The surface this nanobody covered on ParE, the toxin of a Bacteroidota parDE type II toxin-antitoxin system, was mostly helical, with a hydrophobic patch, acidic residues and a basic stretch. The structures were computed, and every change in binding described here was predicted rather than measured.

Target sequence: MKSYKIKIKDEALVDILNITDWYNERVPNLGLKFQKNTRLQINTLKHNAYSFAIRYKDVRCTLVKKFPFLIHYIIDEDNKVVNVYAIIHTSRNPKIWERKTKK

Starting nanobody, numbered sequentially rather than by an antibody scheme: EVQLVESGGGLVQAGGSLRLSCAASGSISSNDVMGWYRQAPGKQRVVVASIIFEDLIYYSNSVKGRFTISRDNAKNTVYLQMNSLKPEDTAVYYCWLDDVTGGDYWGQGTQVTVSS

In CDR2, binder Phe53 lay against target Ile8 and Arg39, and binder Leu56 against target Leu13 and Leu17. Binder Tyr58 covered target Leu17 and Thr20 while hydrogen bonding to Asp21 and Asn24. In CDR3, binder Asp98 formed salt bridges with target Lys36 and Arg39. This design was the first reference, meaning the best so far, from which each mutant was made and against which it was judged. All substitutions were in the binder.

The first mutant changed isoleucine 52 to glutamine, leucine 56 to glutamate and isoleucine 57 to leucine, and was predicted to weaken binding greatly. It could not be placed reliably on the target, so its contacts were unknown. Binder Ile52 had rested on target Gln35, but the likelier problem was a charge at position 56 facing the target's leucines.

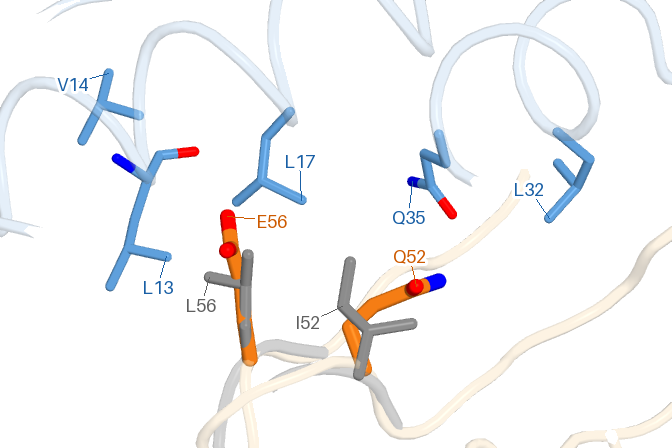
Isoleucine 52 to glutamine and leucine 56 to glutamate, overlaid on the reference pose, with old side chains gray, new ones orange and target residues, including Leu13, Leu17 and Gln35, blue. In every panel, a dashed line is a polar contact in that particular model; the description keeps to bonds found in a majority of the models.

Leucine 56 to isoleucine, isoleucine 57 to tyrosine and aspartate 98 to proline gave a predicted loss. No dependable pose emerged, although proline could not have kept the salt bridges to target Lys36 and Arg39.

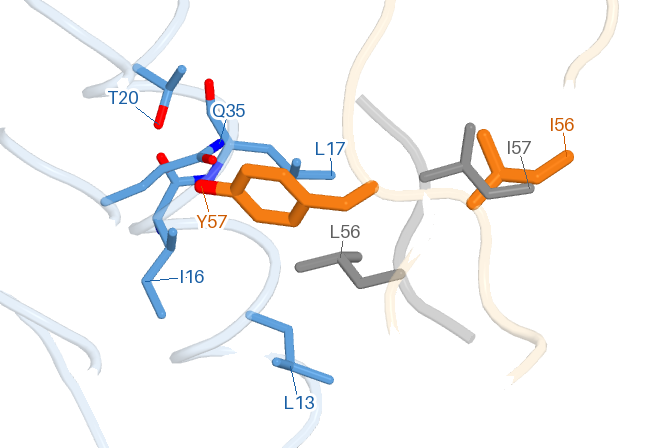
Isoleucine 57 to tyrosine and leucine 56 to isoleucine, overlaid on the reference pose near target Leu13, Ile16 and Leu17.

Predicted affinity was much lower with isoleucine 52 to methionine, phenylalanine 53 to histidine and tyrosine 58 to arginine. The binding mode was uncertain. Rings that had covered target Ile8 and Leu17 gave way to more polar groups, probably poor partners for that surface.

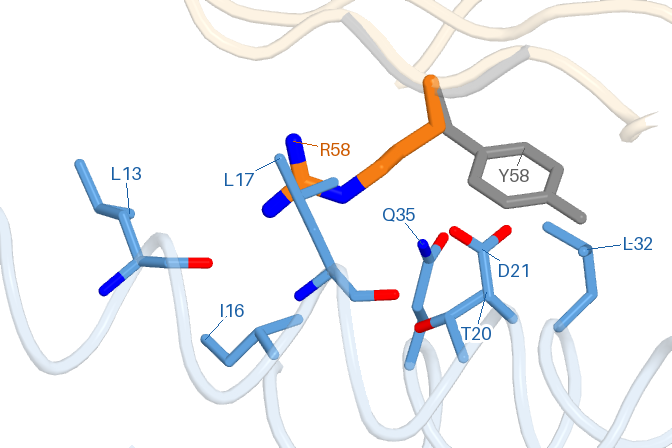
Tyrosine 58 to arginine, superimposed on the reference pose near target Leu17, Thr20 and Asp21.

Serine 50 to threonine with tyrosine 59 to asparagine was predicted to impair binding. The original CDR2 residues had only grazed target Gln35 and Asp21, respectively, and the mutant had no trustworthy pose, so contacts did not explain the result.

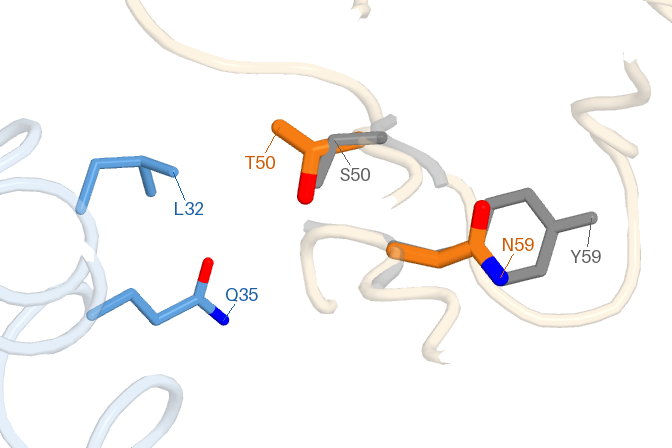
Serine 50 to threonine and tyrosine 59 to asparagine, with target Leu32 and Gln35.

Combining asparagine 31 to glutamine, tyrosine 58 to arginine and aspartate 99 to asparagine produced a large predicted loss. The complex was poorly defined. Binder Asn31 and Asp99 had been marginal contacts near target Arg39, which pointed toward the loss of the tyrosine's packing and hydrogen bonds.

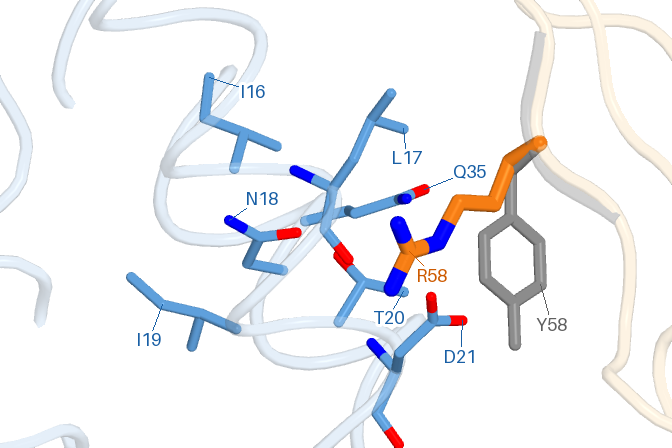
Tyrosine 58 to arginine, placed on the reference pose beside target Ile16, Leu17 and Asp21.

The mutant with valine 33 to isoleucine, isoleucine 57 to methionine and tyrosine 58 to leucine was expected to be a much weaker binder. Its placement was unresolved. Leucine kept position 58 hydrophobic but had no hydroxyl for target Asp21 and Asn24, suggesting that hydrophobicity alone was insufficient.

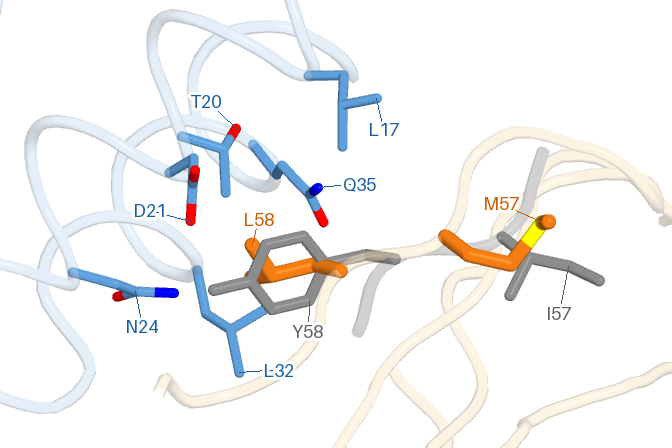
Tyrosine 58 to leucine and isoleucine 57 to methionine, with target Leu17, Asp21 and Asn24.

In CDR3, aspartate 98 to serine plus valine 100 to methionine was predicted to weaken binding sharply. No reliable structure resulted. Binder Val100 had only brushed target Arg39 and Leu40, so removing the charge that paired with target Lys36 and Arg39 seemed the likelier cause.

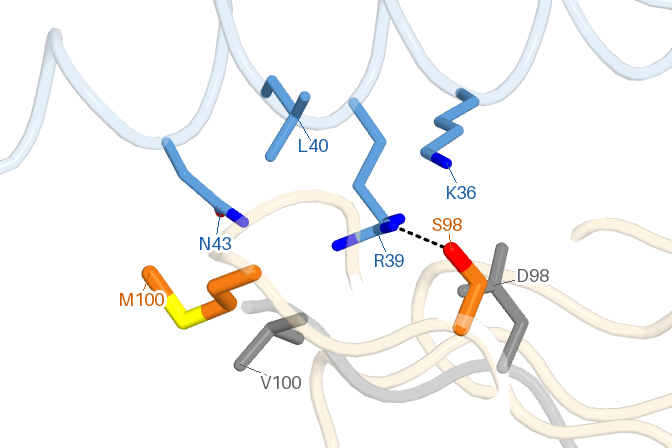
Aspartate 98 to serine and valine 100 to methionine, with target Lys36, Arg39 and Leu40.

Tyrosine 58 to threonine, tryptophan 96 to isoleucine and valine 100 to glutamate left predicted affinity far lower. The new contacts could not be assigned. Both CDR3 residues had touched the target only lightly, whereas threonine was probably too short to span target Leu17 to Asn24 as tyrosine had.

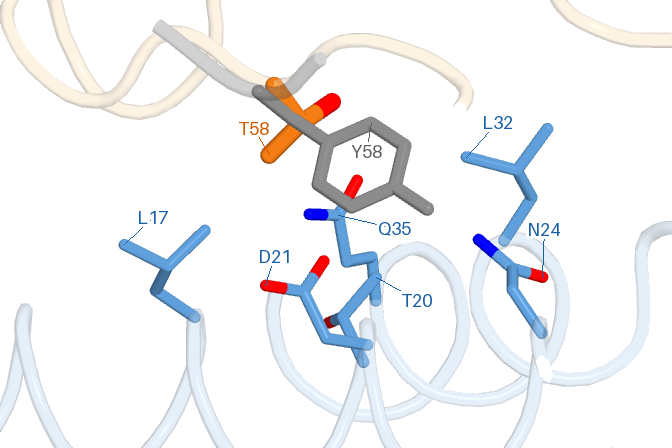
Tyrosine 58 to threonine, with target Leu17, Thr20, Asp21 and Asn24.

Serine 50 to tyrosine, isoleucine 52 to leucine and phenylalanine 53 to leucine were together predicted to impair binding severely. The pose was uncertain, but tyrosine may have crowded target Gln35, and leucine offered target Ile8 and Arg39 less surface than the phenyl ring.

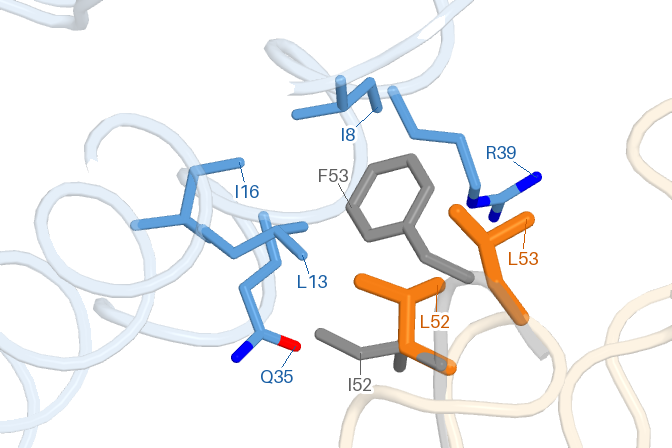
Phenylalanine 53 to leucine and isoleucine 52 to leucine, overlaid on the reference pose near target Ile8, Gln35 and Arg39.

With tyrosine 58 to leucine, aspartate 98 to lysine and aspartate 99 to tryptophan, the predicted loss was large. No convincing complex was obtained. Besides giving up the tyrosine's hydrogen bonds, this mutant put a positive charge where target Lys36 and Arg39 would presumably repel it.

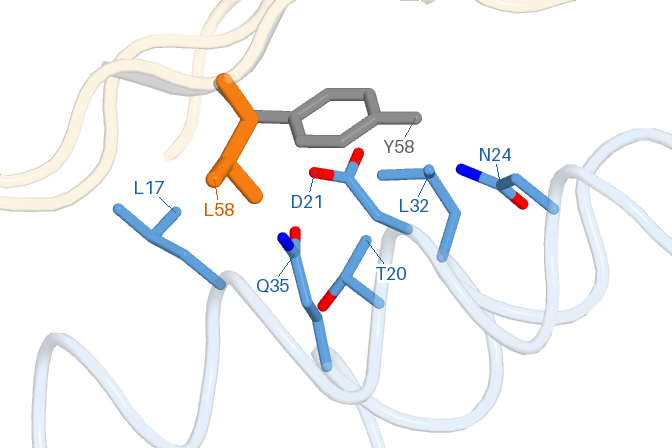
Tyrosine 58 to leucine, superimposed on the reference pose near target Leu17, Asp21 and Asn24.

Isoleucine 57 to leucine with aspartate 98 to isoleucine was expected to give a far weaker binder. Its orientation was unclear. The first substitution was conservative and peripheral, so suspicion fell on the second, which took an acid away from the target's basic stretch.

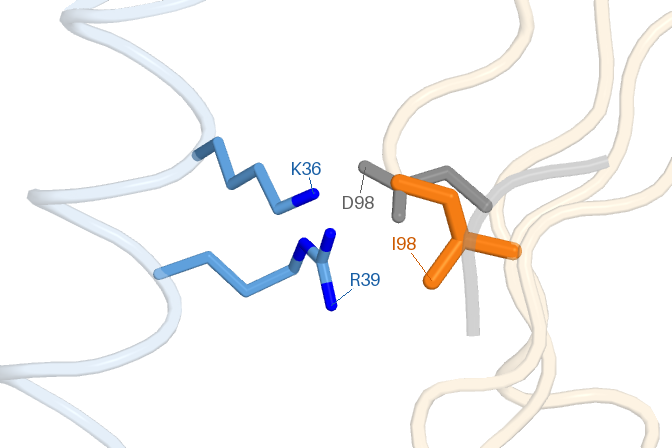
Aspartate 98 to isoleucine, placed on the reference pose beside target Lys36 and Arg39.

Valine 33 to alanine, phenylalanine 53 to glycine and isoleucine 57 to lysine lowered predicted affinity greatly. There was no dependable pose. Glycine removed the whole side chain that had lain against target Ile8 and Arg39, and may also have loosened CDR2.

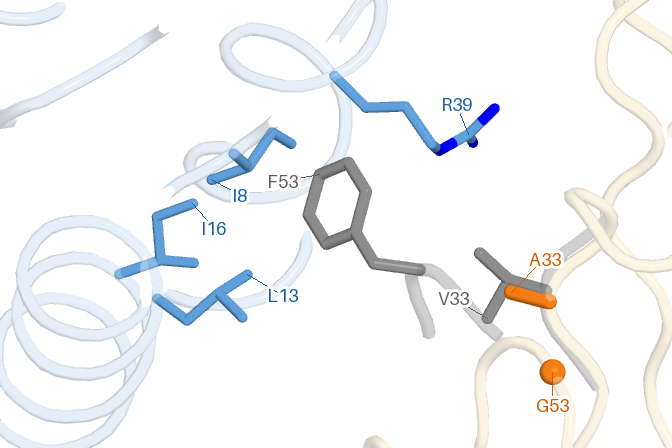
Phenylalanine 53 to glycine and valine 33 to alanine, overlaid on the reference pose near target Ile8 and Arg39.

Changing serine 50 to glutamine, phenylalanine 53 to leucine and isoleucine 57 to methionine was predicted to weaken binding. The interface could not be modelled reliably, but the result again fitted a preference for a flat ring against target Ile8 and Arg39.

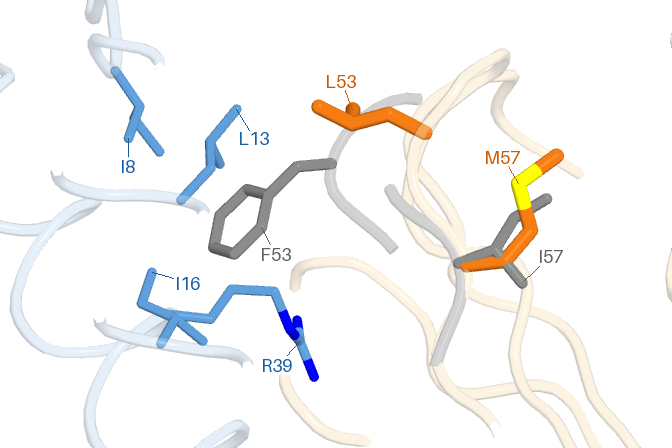
Phenylalanine 53 to leucine and isoleucine 57 to methionine, superimposed on the reference pose near target Ile8 and Arg39.

Phenylalanine 53 to leucine, tyrosine 58 to arginine and valine 100 to histidine brought a large predicted loss. The geometry was unresolved, plausibly because the aromatic packing on target Ile8 and Leu17 had been removed all at once.

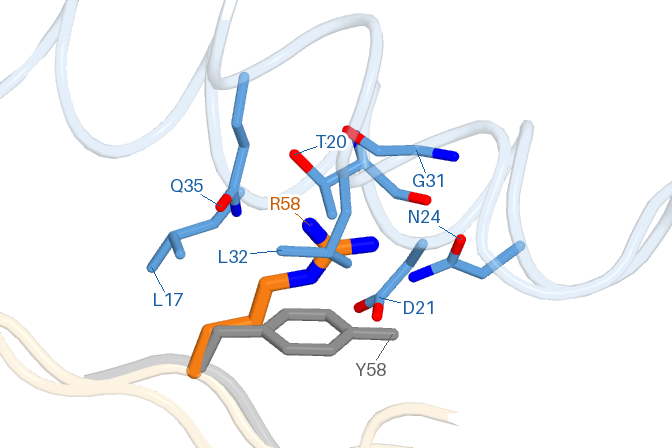
Tyrosine 58 to arginine, placed on the reference pose beside target Leu17, Asp21 and Asn24.

Valine 33 to alanine with valine 100 to glycine was predicted to improve binding greatly. In CDR1, binder Val33 had packed against target Arg39, which Ala33 only skimmed. Binder Gly100, like the valine, lightly touched target Arg39 and Leu40, and also grazed Lys36. These contacts did not explain the gain, though smaller residues may have eased crowding around target Arg39. This mutant became the reference.

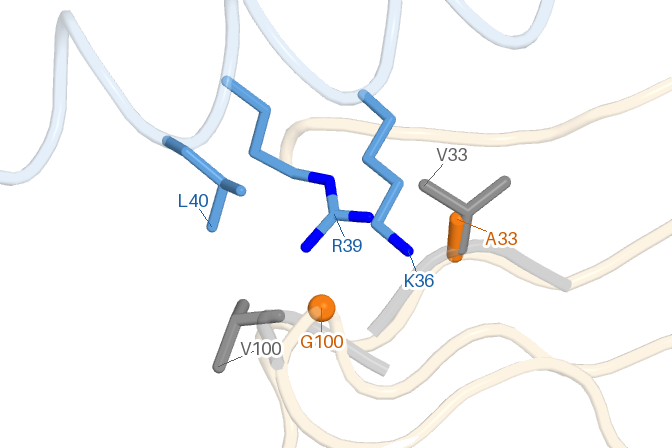
Valine 100 to glycine and valine 33 to alanine near target Lys36, Arg39 and Leu40, with the old binder overlaid on the new pose.

Alanine 33 to valine plus leucine 56 to isoleucine made predicted affinity much lower. Binder Leu56 had been nestled against target Leu13, Ile16 and Leu17, and the mutant could not be placed with confidence. Branching nearer the backbone may have spoiled that fit, or the restored valine may have crowded target Arg39.

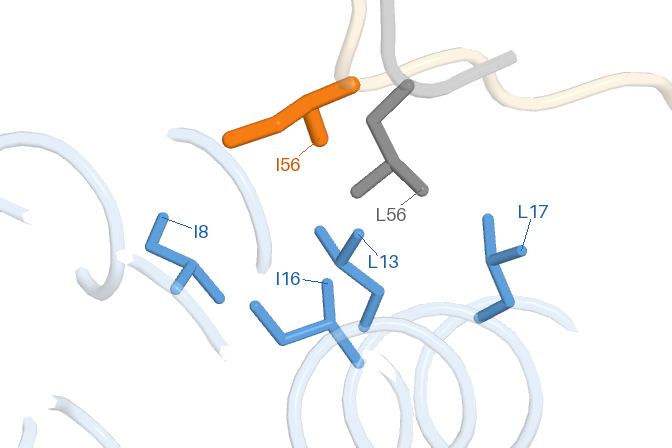
Leucine 56 to isoleucine, with target Leu13, Ile16 and Leu17.

Isoleucine 52 to phenylalanine, phenylalanine 53 to leucine and leucine 56 to isoleucine were predicted to impair binding heavily. Binder position 52 switched from target Gln35 to Arg39, while binder Leu53 held no consistent contact. Binder Ile56 kept target Leu13 but lost Ile16 and Leu17. All three residues stayed hydrophobic, so shape appeared to matter.

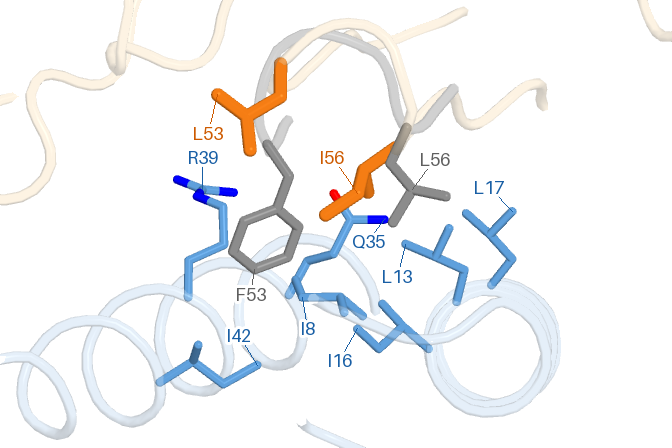
Leucine 56 to isoleucine and phenylalanine 53 to leucine, with target Ile8, Leu13, Ile16 and Leu17.

Isoleucine 57 to arginine, glycine 102 to arginine and glycine 103 to arginine gave a predicted gain. Binder Arg57 skimmed target Leu17 as isoleucine had, binder Arg102 newly brushed target Lys36, and binder position 103 still made no lasting contact. The benefit may have been indirect, since binder Phe53 gained packing on target Ile16 and binder Thr101 a backbone hydrogen bond to target Lys36. All three substitutions were carried into the new reference.

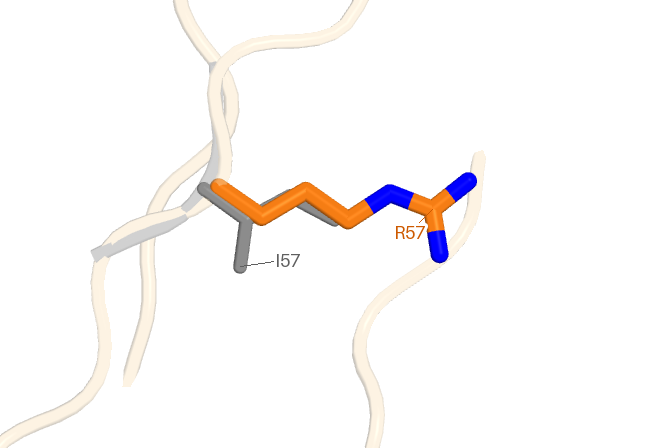
Isoleucine 57 to arginine, with no target residue near enough to be drawn.

Serine 50 to asparagine, tryptophan 96 to tyrosine and glycine 100 to leucine were predicted to strengthen binding. Binder Asn50 kept the hydrogen bond to target Gln35 that serine made in the reference, and binder Tyr96 touched target Leu32 less than tryptophan had. Binder Leu100 packed against target Arg39, Leu40 and Asn43, a surface glycine had hardly reached, and binder Asp104 gained a salt bridge to target Lys36. The added packing was a plausible cause, though no mutant isolated it. All three substitutions were kept.

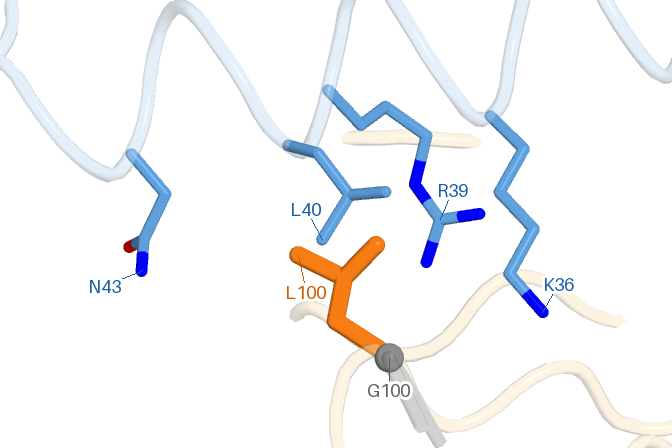
Glycine 100 to leucine, with target Lys36, Arg39, Leu40 and Asn43.

That mutant was the best overall, with a confidently modelled interface and a predicted affinity far higher than that of the starting nanobody.

Final sequence: EVQLVESGGGLVQAGGSLRLSCAASGSISSNDAMGWYRQAPGKQRVVVANIIFEDLRYYSNSVKGRFTISRDNAKNTVYLQMNSLKPEDTAVYYCYLDDLTRRDYWGQGTQVTVSS

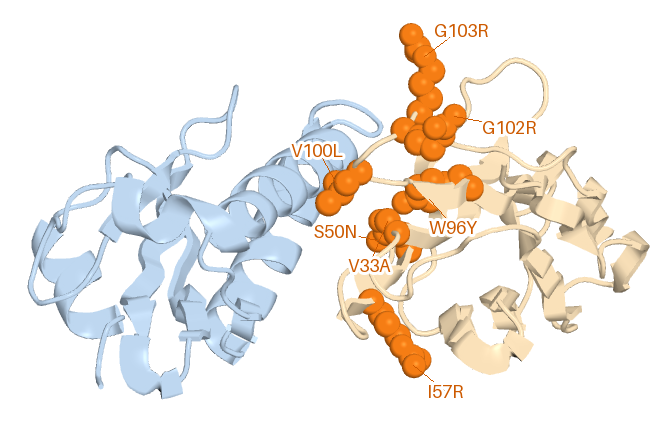
The whole final complex, with the target pale blue, the binder pale orange and side chains that differed from the start as orange spheres.

The predictions favored a binder whose CDR2 closely fitted the hydrophobic patch: phenylalanine at 53 against target Ile8, Leu13, Ile16 and Arg39, leucine at 56 against target Leu13, Ile16 and Leu17, and tyrosine at 58 to cover target Leu17 and Thr20 while hydrogen bonding to Asn24. Binder Asn50 and Ile52 engaged target Gln35. In the framework, which was never varied, binder Gln44, Arg45 and Val47 met the target's Pro28 and Asn29 loop, and binder Asn61 and Lys64 met its acidic residues.

Against the basic stretch, the predictions favored aspartate at binder positions 98 and 104, with a small residue at 33. Position 100 accepted glycine or leucine in improved mutants, so small size was no requirement there, and peripheral positions 57, 102 and 103 accepted arginine. The substitutions to avoid were those that replaced binder Phe53, Leu56, Tyr58 or Asp98, even conservatively. None was tested alone, but every mutant containing one was predicted to bind more weakly.